# Nanobody design against a Phytohabitans OmpR/PhoB-type domain-containing protein

Target sequence: MLRWLDREVELTRLEHDFLHRLLDAPGQVLTYERLHLEVWGNQHLGRGSDIHSVVRRVRRKLAEVQAAATIHAVRGVGFRLTAA

Starting nanobody, numbered sequentially along its chain like the target: QVQLQESGGGLVQAGSSLRLACAATGSTSNIGIMGWYRQAPGKQRGMVAIITSGGRTNYADSVKGRFTISRDNAKNTVYLQMNSLKPEDTATYYCHASKHPFFILSGSGYEYWGQGTQVTVSS

Predicted structure:
Amino acid sequence: MLRWLDREVELTRLEHDFLHRLLDAPGQVLTYERLHLEVWGNQHLGRGSDIHSVVRRVRRKLAEVQAAATIHAVRGVGFRLTAA
Amino acid sequence: QVQLQESGGGLVQAGSSLRLACAATGSTSNIGIMGWYRQAPGKQRGMVAIITSGGRTNYADSVKGRFTISRDNAKNTVYLQMNSLKPEDTATYYCHASKHPFFILSGSGYEYWGQGTQVTVSS
């Protein structure tokens, strides 16, 4: 569950774990490789479970609850959680 | 770890006021959000009011104009001033804290709950 104020939205396990790893290091860039290892770890990747699809869905859900944060892509490197 | 302790609940007549307090102890240096939720028997827990470390507030529509949330960042304490209480405000009031100021992620270990304090408003 992702919440902000009076809004909430459900997260899949991958979406939750992805966002959790970014929360552990706020403002720091987590590399594609590290995120794949720590979030995907195991290789049961289906359609729509790749990192870019997960990031797209998490961005949409952050917007849905009107969170004061966004996921910033650092091109060629990875992602970080930043204030919006 | 953060521990939350509520106080100030009780039994009052309709139209009365109460002030709830919640003190956070433990690893409190980065609490970004504090707030109050309430749950009446048979209902889901619902947001009442929240306040960020920067002082931004948000209220449930049912309490706007009657309840005021405030925060003492130095003491990591949040208060809820409840005026013009109604029987519909009867609930267990839970203190909530989150270390992340931008959103709340359930199951992350970054949010904390108190054990609750009962507020009962008789007509």

All structures and binding effects described here were computed, and none was measured.

## CDR3 and the target's strands

Affinity annotation (Glu111Trp): a large predicted decline from the starting nanobody, which remained the working design. Glu111, in the binder's CDR3, had formed a salt bridge with target Arg3. With tryptophan there, the complex could not be modelled reliably. Losing the charge pair, adding a bulky ring, or both may have been responsible.

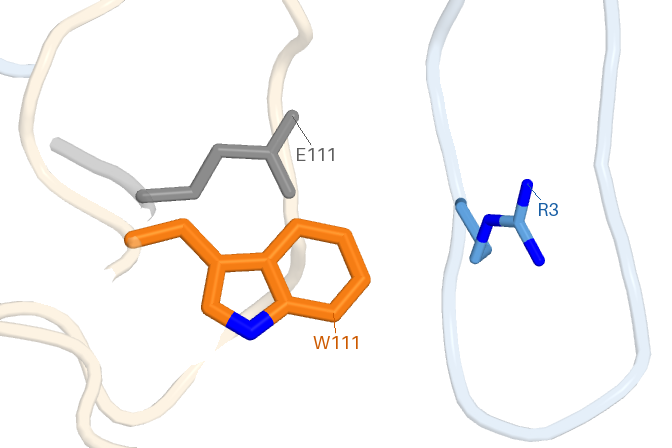
Glu111Trp beside target Arg3, with the old side chain in gray, the new one in orange and target residues in blue. Each close-up shows one of several predicted models, with close polar atoms joined by dashes; the text follows the consensus of the predictions, so the two can differ.

Phe102Tyr, also in CDR3, was predicted to be a wash for binding and was not kept. Both rings lay against target Ala68, Ala69 and Ala83, and both residues made a backbone-to-backbone hydrogen bond with Ala68. The added hydroxyl found no partner on this nonpolar patch.

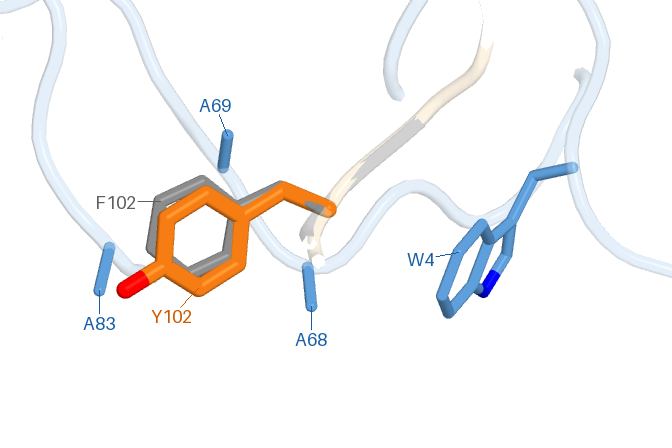
Phe102Tyr with target Trp4, Ala68, Ala69 and Ala83.

## CDR2, CDR3 and the target's N-terminal stretch

The variant combining Arg56Lys and Asn58Asp in CDR2 with Tyr110Ala in CDR3 was predicted to bind less avidly than the working design, and was dropped. Neither residue at binder position 56 held a steady contact. Asp58 still touched target Leu5, but brought a negative charge close to target Asp6. Ala110 gave up the tyrosine's contacts with target His20 and Leu23 and its hydrogen bond to Asp24. Binder Phe102 also lost its backbone bond. Repulsion and lost contact were both plausible causes, and this design could not separate them.

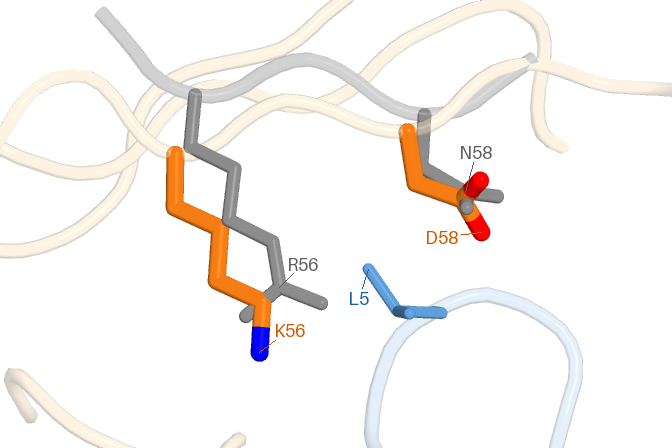
Asn58Asp and Arg56Lys, shown with target Leu5.

Affinity annotation (Asn58Phe, Ser106Glu and Gly107Asp): a predicted improvement, making this the working design. In CDR2, Phe58 extended the contact with target Leu5 to Trp4. In CDR3, Glu106 turned serine's hydrogen bond with target Arg3 into a salt bridge, while preserving the backbone bonds to Met1 and His16. Asp107, like the glycine before it, only grazed the target, and binder Met47 lost contact with target Asp6. The added nonpolar surface and the charge pair could each have helped, but neither was tried alone.

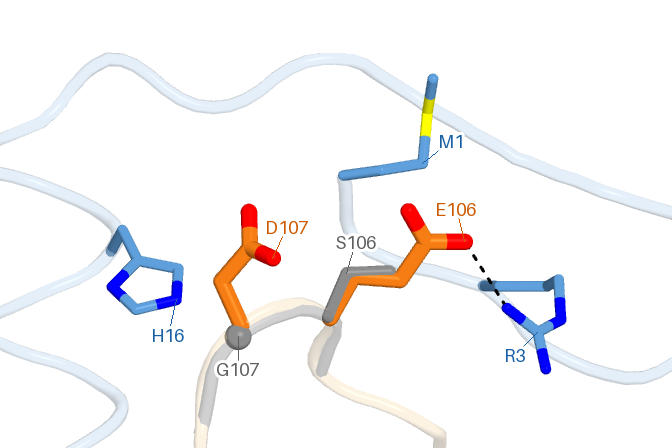
Ser106Glu and Gly107Asp with target Met1, Arg3 and His16.

Ile33Leu in CDR1, together with Pro101Gly and Glu106Asp in CDR3, was a predicted setback for binding, and the set was discarded. Leu33 rested against target Trp4 as isoleucine had. Gly101 lost proline's faint contact with Trp4 and may have loosened the loop. Asp106, one carbon shorter than glutamate, retained its contacts with target Met1 but lost the Arg3 salt bridge and the bond to His16. Elsewhere, binder Ile50 left target Leu5, and binder Phe102 shifted toward target Leu23 and Leu81. No single change could be blamed.

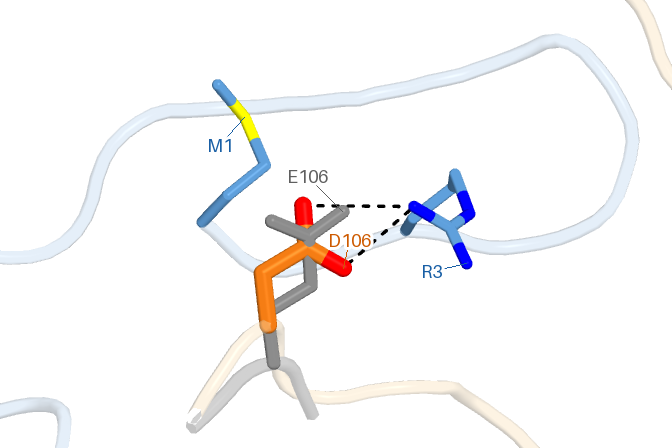
Glu106Asp with target Met1 and Arg3.

## The surface around target Leu23 and Trp4

The His100Arg variant was expected to bind less avidly than the working design, and was not adopted. This CDR3 histidine had leaned on target Leu23. Arginine did too, adding a hydrogen bond to target His20 and a salt bridge with Asp24. However, binder Ser108 lost its hold on His20, and binder Phe102 slid from target Ala68 toward Leu81 and Thr82. The new polar bonds may have come at the expense of the loop's fit.

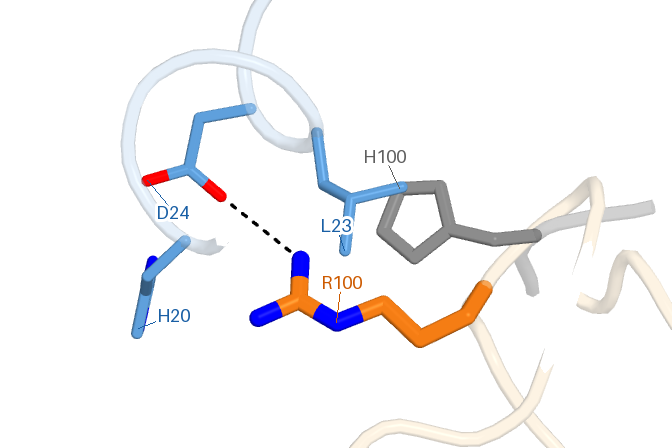
His100Arg with target His20, Leu23 and Asp24.

Affinity annotation (Phe102Leu): no predicted departure from the working design, which stayed in place. Leucine covered the same three target alanines, 68, 69 and 83, although the backbone bond to Ala68 disappeared. Binder Tyr110 gained contact with target Leu23. An aromatic ring was apparently unnecessary for covering the alanines.

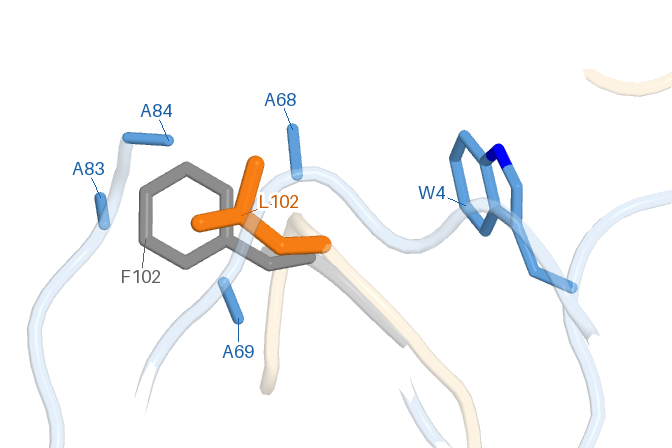
Phe102Leu with target Trp4, Ala68, Ala69, Ala83 and Ala84.

Ile33Leu on its own was a predicted improvement in binding, and it entered the working design. Both side chains met target Trp4 from CDR1, and the only new contact lay elsewhere, between binder Tyr110 and target Leu23. That contact had also appeared with Phe102Leu, so it did not readily explain the gain. The result suggested that the earlier three-change design containing Leu33 had suffered from Pro101Gly, Glu106Asp or the combination.

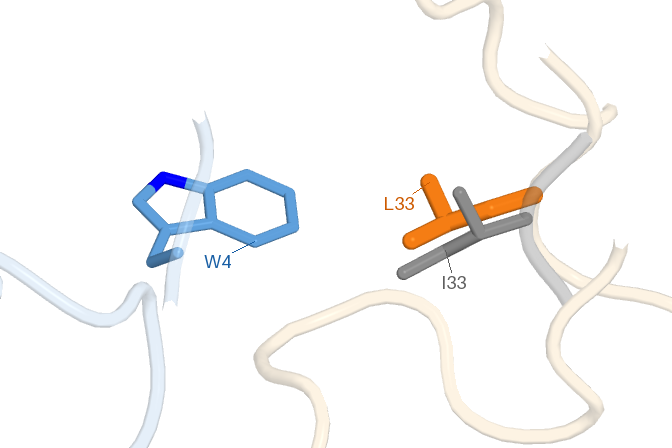
Ile33Leu beside target Trp4.

The Phe102Trp variant was predicted to bind more avidly than the working design, and replaced it. Tryptophan kept the contacts with target Ala68 and Ala69 and the backbone bond. It left Ala83 but reached target Leu23, Pro26 and Leu81, while Tyr37 in the binder's framework regained a hydrogen bond to target Arg3. The double ring probably helped by spanning more nonpolar surface than phenylalanine, tyrosine or leucine had.

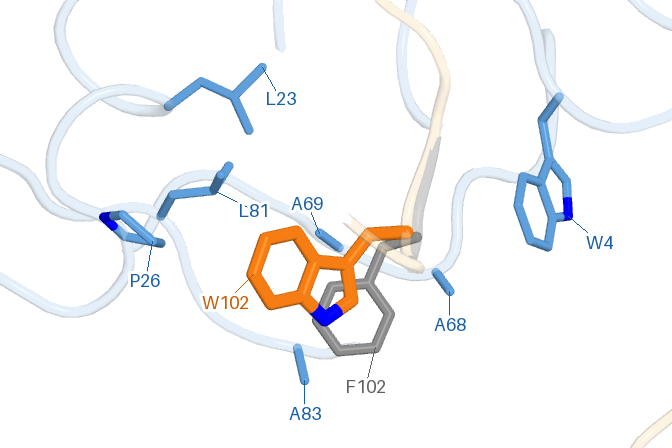
Phe102Trp with target Trp4, Leu23, Pro26, Ala68, Ala69, Leu81 and Ala83.

Affinity annotation (His100Arg, now alongside Leu33 and Trp102): a predicted improvement, carried into the working design. Histidine here touched target Leu23 and hydrogen-bonded to its backbone. Arginine preserved both interactions and added contact with target Pro26. Unlike the earlier attempt, it did not engage His20 or Asp24, and its neighbors lost no contacts. Nearby Trp102 may have favored this placement, so the value of arginine seemed to depend on its surroundings.

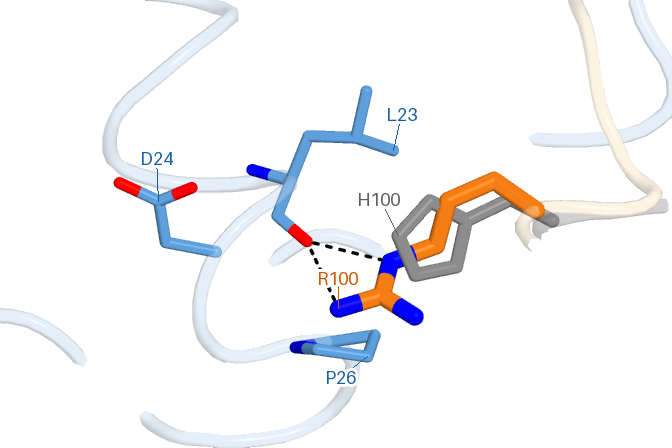
His100Arg with target Leu23, Asp24 and Pro26.

## The middle of CDR3

Phe103Ile was predicted to be a major setback for binding and was rejected. The phenylalanine had filled a nonpolar pocket lined by target Leu2, Leu19, Leu23, Leu62, Ala67, Ala69 and Leu81. Isoleucine reached only Leu2, Leu23 and Ala67, and binder Tyr37 and His96 lost their hydrogen bonds to target Arg3. The smaller side chain probably left the pocket underfilled, which a new salt bridge between binder Arg100 and target Asp24 did not offset.

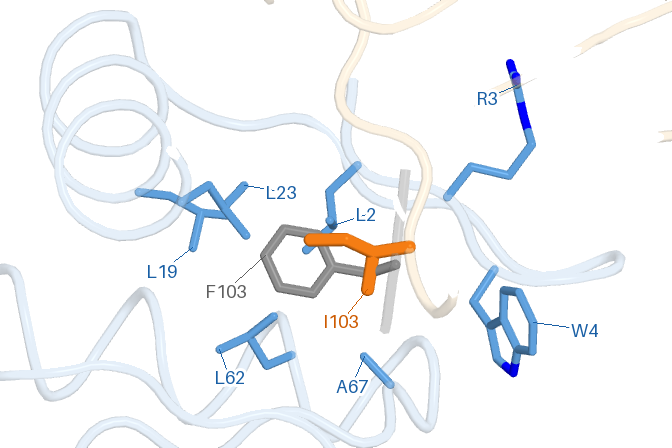
Phe103Ile with target Leu2, Arg3, Trp4, Leu19, Leu23, Leu62 and Ala67.

The Ile104Leu variant was expected to bind far less avidly than the working design, and was set aside. Leucine still lay against target Arg3 and shared a backbone hydrogen bond with it. Yet Arg3 lost its hydrogen bonds with binder Tyr37 and His96 and its salt bridge with Glu111. Isoleucine's shape, branched close to the backbone, may have held the arginine where those partners could reach it.

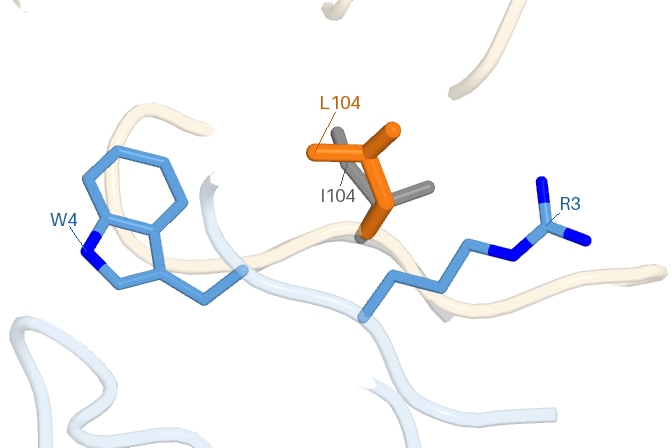
Ile104Leu with target Arg3 and Trp4.

Affinity annotation (Leu105Arg): a steep predicted decline from the working design, so leucine stayed. It had nestled against His16, Leu19, His20 and Leu23 on a target helix. The arginine variant gave no dependable model of the complex. A long, charged side chain was probably ill suited to this largely nonpolar site.

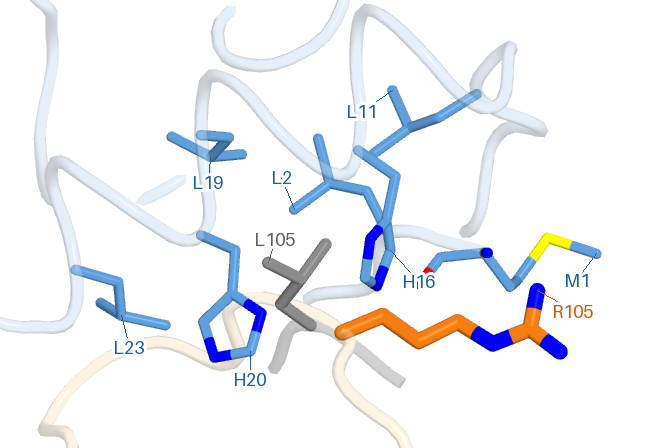
Leu105Arg, laid onto the earlier design's pose, with target Met1, Leu2, Leu11, His16, Leu19, His20 and Leu23.

Asp107Ser was expected to be a wash for binding and was not retained. Both residues merely brushed target His16 and His20. The charge here seemed to matter little, which pointed to Asn58Phe, Ser106Glu or both as the source of the gain when Asp107 first came in.

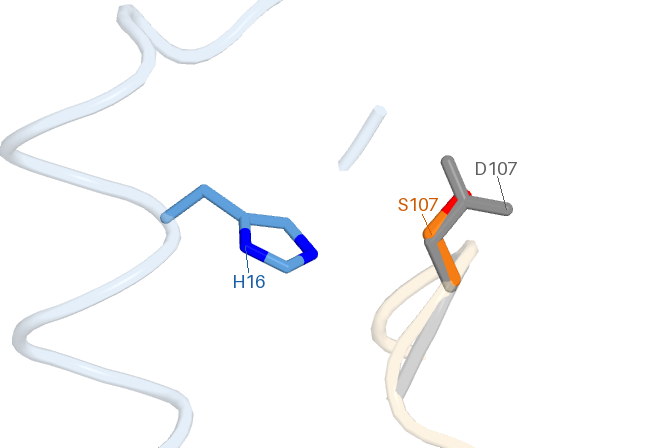
Asp107Ser beside target His16.

The Ile104Phe variant was predicted to bind less avidly than the working design, and was dropped. Phenylalanine preserved isoleucine's contact and backbone bond with target Arg3 and also reached Trp4. However, Arg3 lost its links to binder His96 and Glu106, and binder Met47 left target Asp6. As with leucine, a different shape at position 104 appeared to disturb the arginine's partners, though the predicted cost was smaller.

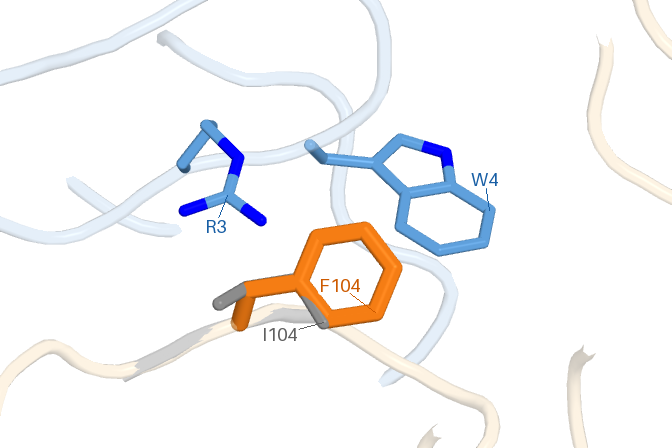
Ile104Phe with target Arg3 and Trp4.

## CDR2 beside target Leu5

Affinity annotation (Ile50Leu): no predicted departure from the working design, so isoleucine stayed. Its contact with target Leu5 became marginal with leucine, and binder Met47 again lost contact with target Asp6. Neither contact seemed to contribute much.

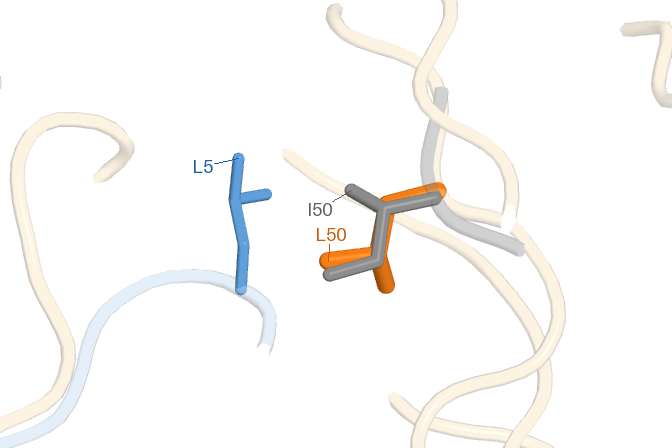
Ile50Leu beside target Leu5.

## The resulting interface

The best design carried Ile33Leu, Asn58Phe, His100Arg, Phe102Trp, Ser106Glu and Gly107Asp. It was predicted to bind far better than the starting nanobody, with a confidently modelled interface.

Its sequence: QVQLQESGGGLVQAGSSLRLACAATGSTSNIGLMGWYRQAPGKQRGMVAIITSGGRTFYADSVKGRFTISRDNAKNTVYLQMNSLKPEDTATYYCHASKRPWFILEDSGYEYWGQGTQVTVSS

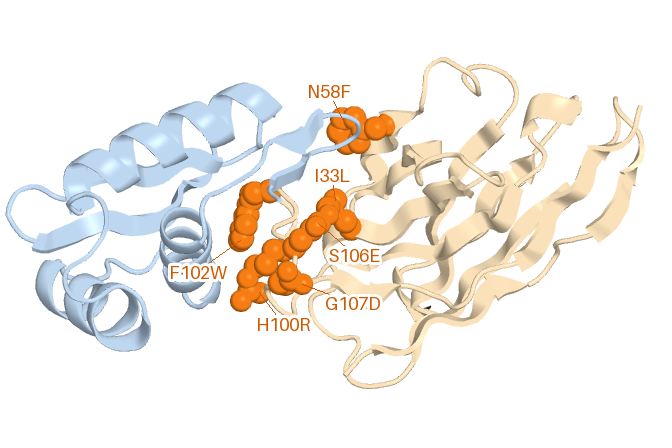
The whole final complex, with the target in pale blue, the binder in pale orange and side chains that differ from the start as orange spheres.

The predictions favored a nonpolar CDR3 core: tryptophan at binder position 102 spanning target Leu23, Pro26 and Leu81, phenylalanine at 103 filling the leucine-rich pocket, and leucine at 105 against the helix. They also favored surrounding target Arg3 with the binder's acidic Glu106 and Glu111 and hydrogen-bonding Tyr37 and His96, with isoleucine at 104 alongside.

Toward the edges, binder Leu33 suited target Trp4, while Arg100 was favored only once Leu33 and Trp102 were present. Phe58 near target Leu5 was supported only as part of a group, as was Glu106. Binder positions 50 and 107 tolerated the alternatives tried.

The predictions argued most clearly against shrinking binder position 103, reshaping 104, putting arginine at 105 or trading the acid at 111 for a bulky ring. On weaker evidence from combined changes, they also discouraged an acid near target Asp6, a shorter acid at binder position 106, and removal of binder Pro101 or the Tyr110 ring.